# Fitting a minibinder to a stress responsive alpha/beta barrel protein

The target is a stress responsive alpha/beta barrel protein from Actinomycetes, or possibly one domain of it: MIVHTLLYKFPESAAKAEVDEFFSAMRKVAMGTGLVHRFDLKPHLALPADQGARGLTAATIVQFSTENLAALQKFSELPEVFDFITDWKARLDFEAAYANHEALDV

The starting design is an 88-residue minibinder: SLLKNYKKALKIAEKTAKLAPKGLVSPDNTFLAFKGMVQAFYAYRREVKSSPKSSGADKKLLEKVAKKYKRKAKKIRKAERKQGLKDN

Structure prediction before any mutation:
């Protein structure tokens, strides 16, 4: 089981309702491929210490899983996935970082 | 007007999408033109939806413009996708 973890940062110009629409649509597209087993999303928990952070703080963490790396590669090559992220990145002007990893030992 | 701005941005994005497969525009500039069009459309849409003075005719025009926008955006995204595959 491979996990794809994403951290999203939105500009102030991105309305909360549109951000919510983005993540609702993301869940539908990802699950609709048949390659994604779970889809989890959580907001950043703000701290006063964030004010002085020199690094980036994300607004949202997303995790989804695929059976293996080959399935994740196939997912990343789907035209509907490309079109989804291209449209929403243009619309919301967000930044994202991601990592592909094995499930964490918990 | 915001509708005029969107129509200008659409023309730029369409011209850019035609040049991109020919190698005359970088992938970054292709995306920037597309982004400009997308943001101009949603600025127009917000104006029509949020204005208390928007008439029923203004809202019907928005519906027509939005339908065309969706079709054009899909075509431009396809051109951008093909450019990325060719450049890789």
């Amino acid at each position: 089981m491979i996990v794809h973890t994403l951290l999203y940062k939105f500009p102030e110009s991105a309305a909360k309702a549109e951000v919510d629409e983005f993540f609702s649509a993301m869940r539908k597209v990802a699950m609709g491929t048949g390659l994604v087993h779970r889809f989890d999303l959580k907001p950043h928990l703000a701290l006063p210490a964030d004010q002085g952070a020199r690094g980036l703080t994300a607004a949202t963490i997303v995790q989804f899983s695929t059976e293996n790396l080959a399935a994740l590669q196939k997912f990343s090559e789907l035209p509907e996935v490309f079109d989804f992220i291209t449209d929403w990145k243009a619309r919301l002007d967000f930044e994202a970082a991601y990592a592909n990893h094995e499930a964490l030992d918990v | 007007s915001l509708l005029k701005n969107y129509k200008k941005a659409l023309k730029i994005a369409e011209k850019t999408a035609k040049l991109a497969p020919k190698g005359l525009v970088s992938p970054d500039n292709t995306f920037l033109a597309f982004k400009g069009m997308v943001q101009a459309f949603y600025a127009y849409r917000r104006e029509v939806k949020s204005s208390p003075k928007s008439s029923g005719a203004d809202k019907k025009l928005l519906e027509k413009v939005a339908k065309k926008y969706k079709r054009k955006a899909k075509k431009i995204r396809k051109a951008e996708r093909k450019q990325g595959l060719k450049d890789n």

The site centres on a helical stretch of the target, from Pro79 to Arg91, and the loop and strand that follow. It mixes nonpolar residues such as Phe82, Ile85 and Ala90 with the acidic Asp83, Asp87 and Asp93. The binder's second helix lies against the end near Ala90, and its third helix against the end near Phe82.

All structures and binding changes described here come from computation, not from experiment. Each mutant is built on the best design so far, called the template, and compared with it.

## The two helices at the interface

Changing the binder's lysine 35 to arginine is predicted to diminish binding sharply. Lys35 rests against the target's Ala90 and forms a salt bridge with Asp93, whereas the mutant cannot be placed on the target with confidence. Since the charge is preserved, the trouble may lie in fitting arginine's broad, flat tip where lysine's small amine sits.

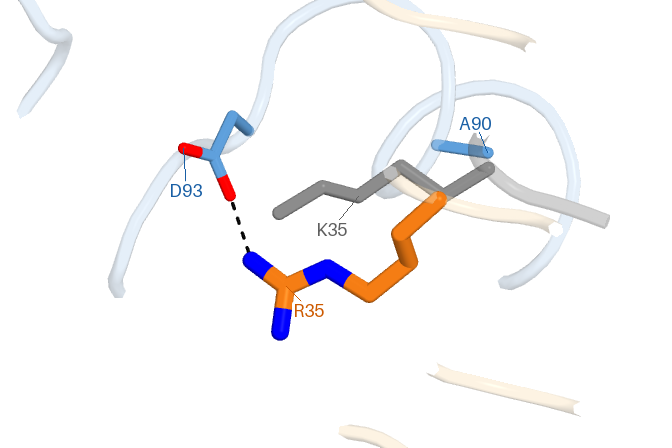
Lysine 35 to arginine near the target's Ala90 and Asp93, with the old side chain in gray, the new one in orange and target residues in blue. These views use one predicted model apiece and draw its polar contacts as dashes; the text follows the consensus of the predictions, so the two can differ.

With arginine 81 to tyrosine, predicted affinity is essentially unchanged, and the template stays. Arg81 touches the target's Pro79 and Phe82 and pairs with Asp83. Tyrosine keeps the Phe82 contact and forms a hydrogen bond to the backbone of the target's Glu77, which may offset the lost salt bridge.

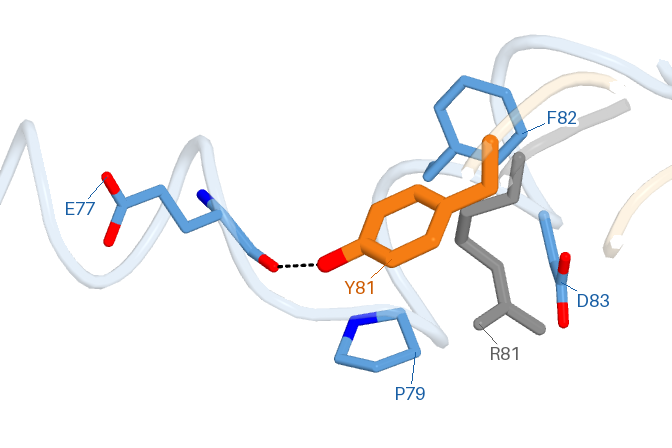
Arginine 81 to tyrosine, with the target's Glu77, Pro79, Phe82 and Asp83.

The mutant carrying phenylalanine 31 to methionine ranks worse. Phe31 lies across the target's Thr86, Lys89 and Ala90, but with methionine no reliable bound arrangement emerges. Both side chains are hydrophobic, so the rigid, flat shape of the ring probably matters too.

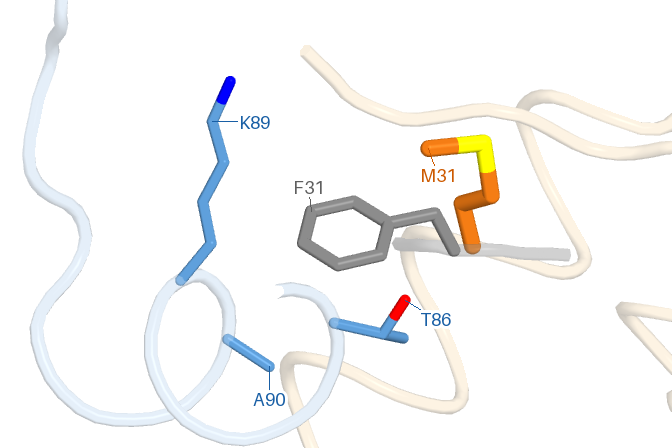
Phenylalanine 31 to methionine beside the target's Thr86, Lys89 and Ala90.

Combining tyrosine 42 to isoleucine with glutamate 80 to tryptophan is expected to reduce affinity greatly. In the template, Tyr42 leans on the target's Arg91 and Glu80 on its Phe82. The mutant's placement is uncertain, so the harm could come from losing one ring, accommodating another, or both.

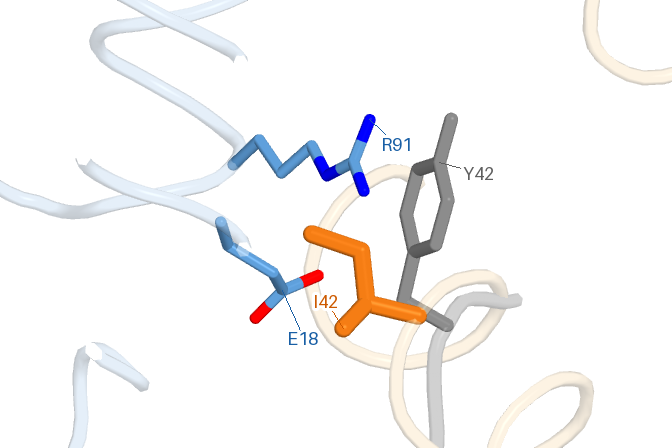
Tyrosine 42 to isoleucine, with the mutant overlaid on the template's pose near the target's Glu18 and Arg91.

Predicted affinity is lower after mutating phenylalanine 34 to glycine. The ring covers the target's Thr86 and Ala90, and without it the binder finds no convincing position. Glycine removes that nonpolar surface and also tends to loosen helices, and either effect could contribute.

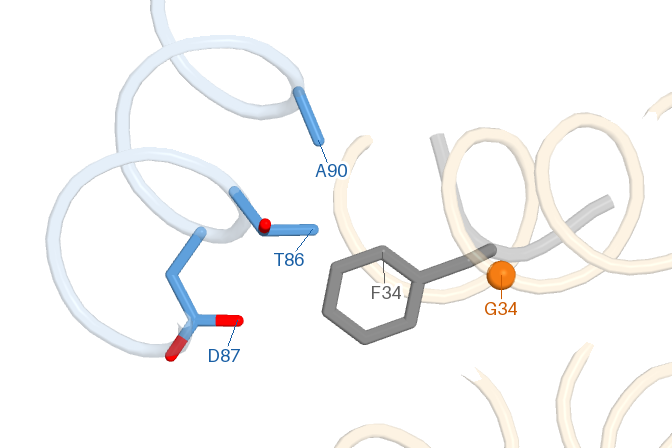
Phenylalanine 34 to glycine, with the target's Thr86, Asp87 and Ala90.

## The third helix and the tail

The modelled interface improves with glutamate 80 to leucine, and this mutant becomes the template. Glu80 sits against the target's Phe82, while leucine only grazes Phe82 and Thr86, and the binder's Arg81 loses touch with Pro79. Extra packing therefore does not explain the gain. Leucine may help by favoring the helix, or by removing a negative charge from beside an aromatic ring on an acidic surface.

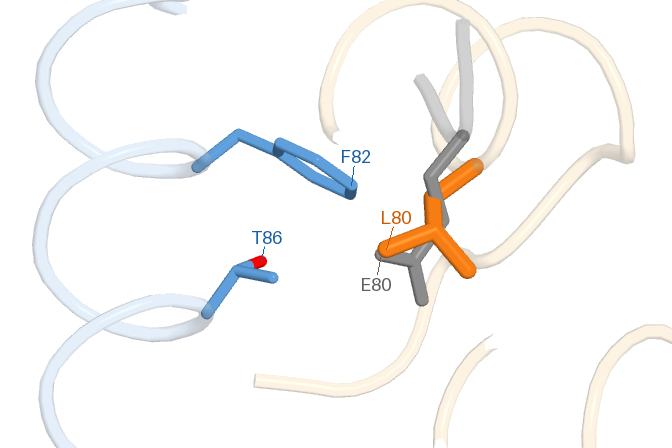
Glutamate 80 to leucine next to the target's Phe82 and Thr86.

Switching the binder's arginine 77 to lysine is predicted to boost binding, and the mutation is kept. Both residues lie against the target's Asp83, Thr86 and Asp87. In this template arginine forms salt bridges with Asp83 and Asp87, while lysine pairs only with Asp87. The contacts do not explain the preference, but they show that an additional salt bridge need not mean a better design.

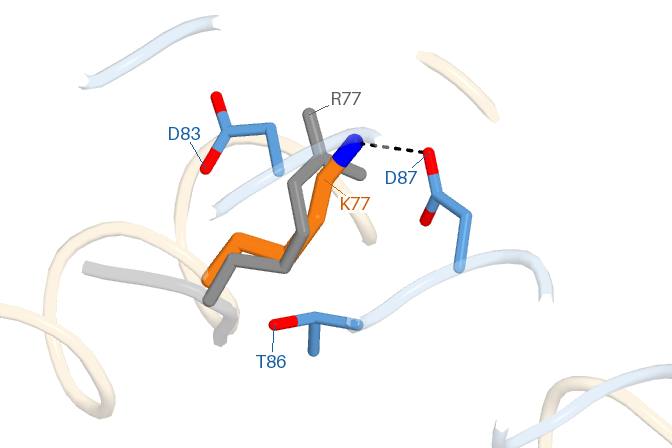
Arginine 77 to lysine among the target's Asp83, Thr86 and Asp87.

In the binder's tail, leucine 85 to phenylalanine and aspartate 87 to proline together rank better, so both join the template. The old residues only brush the target, at Phe82 and Lys89 respectively. Now Phe85 settles against the target's Phe82, and Pro87 against Phe82, Ile85 and Thr86. Fuller cover of this largely nonpolar patch is a plausible reason, perhaps aided by proline stiffening the loop, though neither mutation can be credited alone.

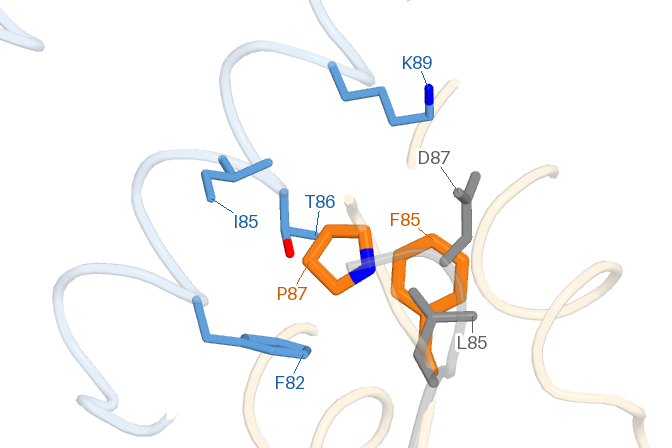
Leucine 85 to phenylalanine and aspartate 87 to proline, with the target's Phe82, Ile85, Thr86 and Lys89.

With arginine 81 to proline, the modelled interface deteriorates badly. Arginine's contact with the target's Phe82 and its salt bridge to Asp83 disappear, and proline makes no lasting contact in their place. Other binder residues shift too: Phe31 leaves the target's Thr86 and Pro87 leaves Phe82, although Lys82 now reaches that ring and Lys77 pairs with Asp83. Position 81 is within a helix, which proline probably distorts because it cannot donate a backbone hydrogen bond.

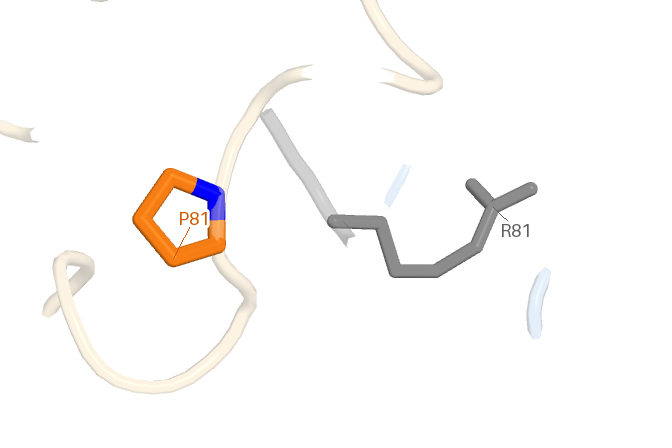
Arginine 81 to proline, with the template binder overlaid on the mutant's pose and no target residue near enough to draw.

## Along the target helix and its neighbouring strand

Pairing phenylalanine 31 to leucine with glutamine 39 to tyrosine gives a much lower predicted affinity. The mutations remove the ring that spans the target's Thr86, Lys89 and Ala90, along with the amide that hydrogen bonds to the Ala90 backbone. No dependable complex is predicted. This agrees with the methionine result at position 31, but the bulky tyrosine could also be responsible.

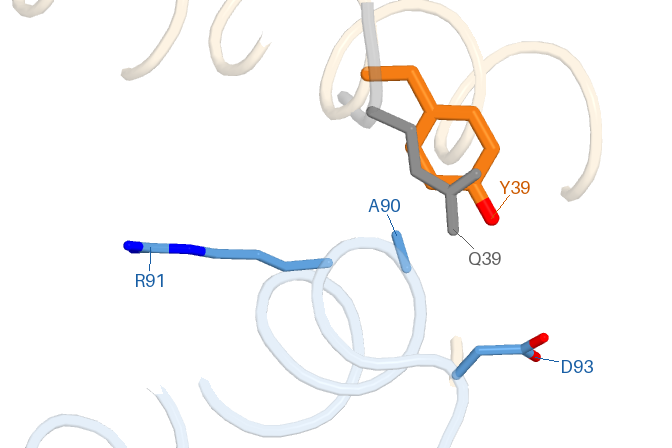
Glutamine 39 to tyrosine, with the mutant superimposed on the template's pose beside the target's Ala90, Arg91 and Asp93.

Mutating leucine 80 to arginine is expected to reduce affinity. Arginine rests on the target's Phe82 more fully than leucine does, but the binder's Phe85 loses its own hold on that ring, and Phe31 loses the target's Thr86. The long, charged side chain may gain its contact at the expense of better-suited nonpolar ones.

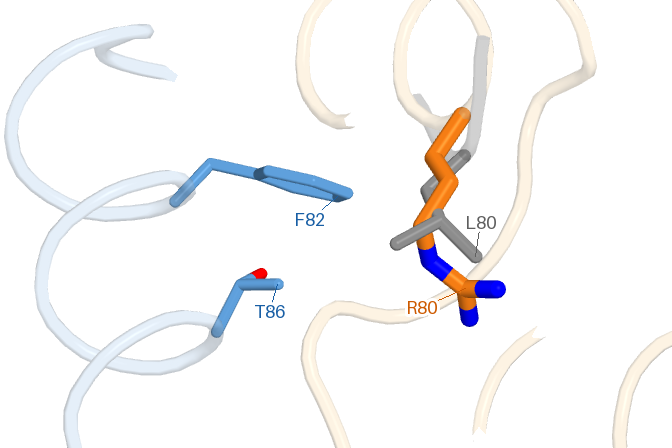
Leucine 80 to arginine near the target's Phe82 and Thr86.

At the tip of the tail, asparagine 88 to leucine is expected to enhance affinity and is carried forward. Asparagine only skims the target's Ile85, Ala96 and Tyr98, while leucine nestles against Ile85 on the helix and Tyr98 on the strand. A hydrophobic side chain likely suits this surface better than an amide, which needs hydrogen bond partners.

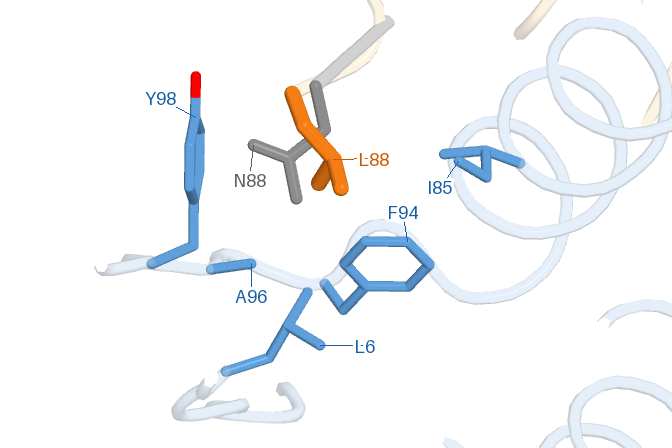
Asparagine 88 to leucine, with the target's Leu6, Ile85, Phe94, Ala96 and Tyr98.

The mutant with phenylalanine 34 to tyrosine ranks far worse. Tyrosine preserves the contacts with the target's Thr86 and Ala90 and adds a hydrogen bond to Asp87. Meanwhile the target's Asp83 swaps its salt bridge from the binder's Arg81 to Lys77, and Arg81 turns to the target's Pro79 and Glu77 backbone. This rearrangement, or the cost of drawing a hydroxyl out of water, may outweigh the new bond.

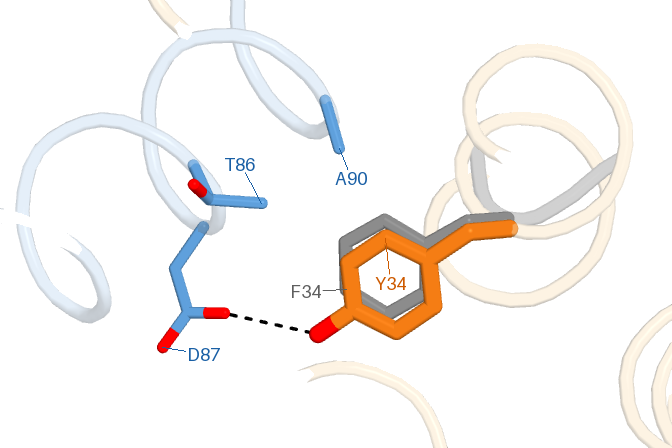
Phenylalanine 34 to tyrosine beside the target's Thr86, Asp87 and Ala90.

Together, leucine 80 to glycine and arginine 81 to valine are predicted to diminish binding severely. Both template residues now lie against the target's Phe82. Valine retains that contact but cannot pair with Asp83, and glycine has no stable contact at all. The binder's Phe31 also parts from Thr86, and its Pro87 slips from Ile85 toward Thr86. Both new residues are weaker helix formers, which may compound the losses.

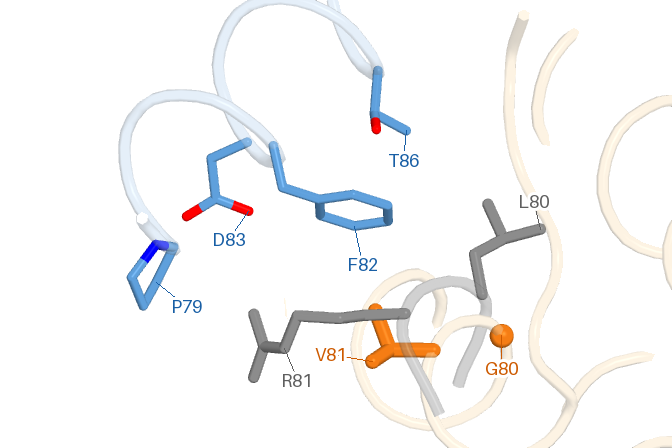
Leucine 80 to glycine and arginine 81 to valine, with the target's Pro79, Phe82, Asp83 and Thr86.

## Loops and charged positions

Changing proline 52 to glycine leaves the ranking about level, so the template keeps its proline. Neither residue makes a persistent contact with the target from this binder loop, which probably explains the indifference.

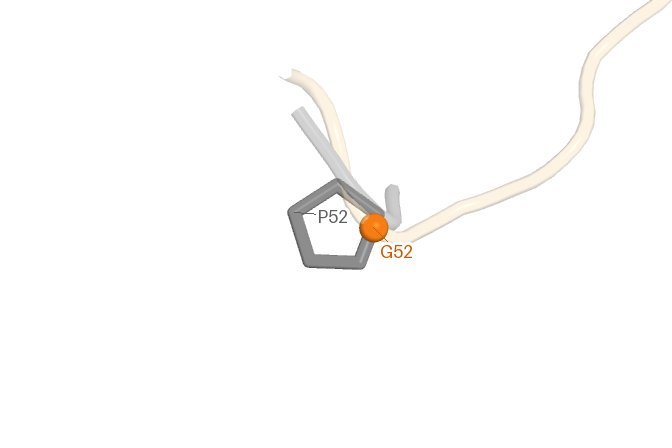
Proline 52 to glycine, with no target residue close enough to be shown.

The modelled interface deteriorates on reverting both lysine 77 to arginine and leucine 88 to asparagine. Arginine adds back a salt bridge to the target's Asp83, but asparagine gives up Tyr98 and scarcely reaches Ile85, and the binder's Leu80 comes away from Phe82. The share of each mutation is unknown, though the result agrees with the earlier single mutants.

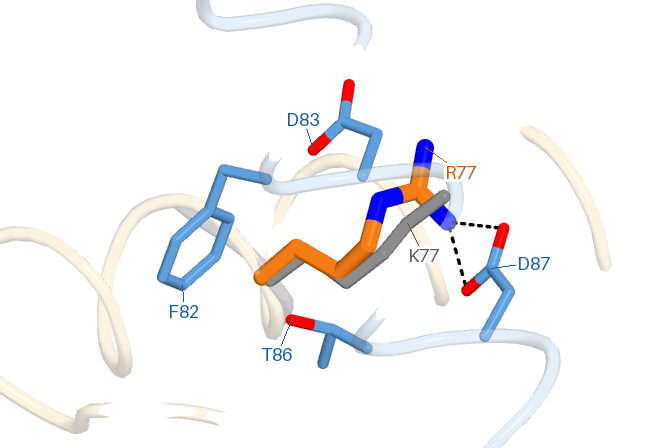
Lysine 77 to arginine, with the target's Phe82, Asp83, Thr86 and Asp87.

For arginine 45 to glutamate combined with phenylalanine 85 to valine, predicted affinity is far lower. Arg45 sits close to the target's like-charged Arg91, so reversing its charge looks attractive, yet glutamate forms no steady interaction. Valine still touches the target's Phe82, though with less surface to offer than a ring. The contacts alone do not account for so large a drop or show which mutation causes it.

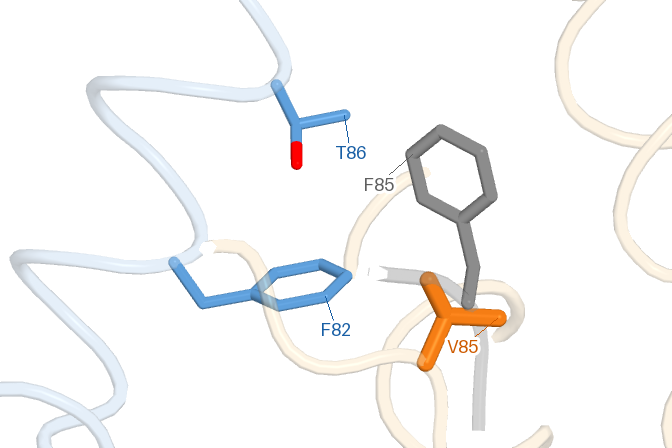
Phenylalanine 85 to valine next to the target's Phe82 and Thr86.

## What this target wants from a binder

The best design carries glutamate 80 to leucine, arginine 77 to lysine, leucine 85 to phenylalanine, aspartate 87 to proline and asparagine 88 to leucine. It ranks far better than the start, and its interface is predicted with confidence.

Its sequence is: SLLKNYKKALKIAEKTAKLAPKGLVSPDNTFLAFKGMVQAFYAYRREVKSSPKSSGADKKLLEKVAKKYKRKAKKIKKALRKQGFKPL

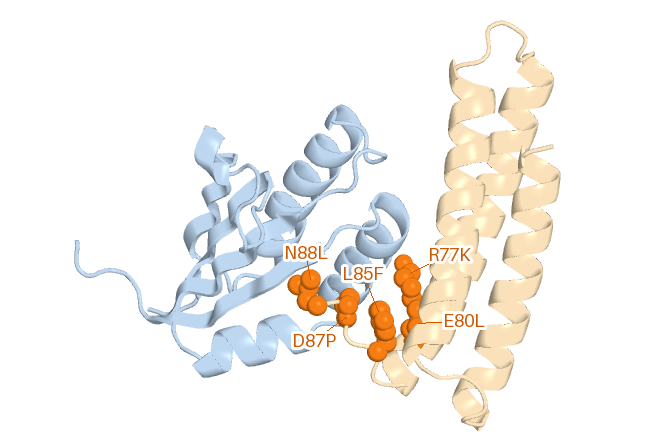
The whole final complex, with the target in pale blue, the binder in pale orange and side chains that differ from the start as orange spheres.

On the binder's second helix, the predictions favor phenylalanines at 31 and 34 over the target's Thr86 and Ala90, and lysine at 35 paired with Asp93. Around them, Val38, Gln39 and Tyr42 engage the target's Ala90 and Arg91, and Arg46 forms a salt bridge with its Glu18, although none of these supporting residues is tested alone.

On the third helix, they favor lysine at 77 facing the target's Asp87, and leucine over a charged residue at 80 beside Phe82. Position 81 suits a long or aromatic side chain that touches Phe82 while making a polar contact: arginine serves, and tyrosine does about as well in the starting design. In the tail, the preference is for nonpolar residues, with Phe85, Pro87 and Leu88 covering the target's Phe82, Ile85 and Tyr98.

The predictions disfavor proline or glycine at the helical contact positions tried, as well as seemingly mild swaps such as methionine at 31, tyrosine at 34 and arginine at 35. Overall, they reward keeping the aromatic contacts intact and extending nonpolar cover more than adding another hydrogen bond or salt bridge.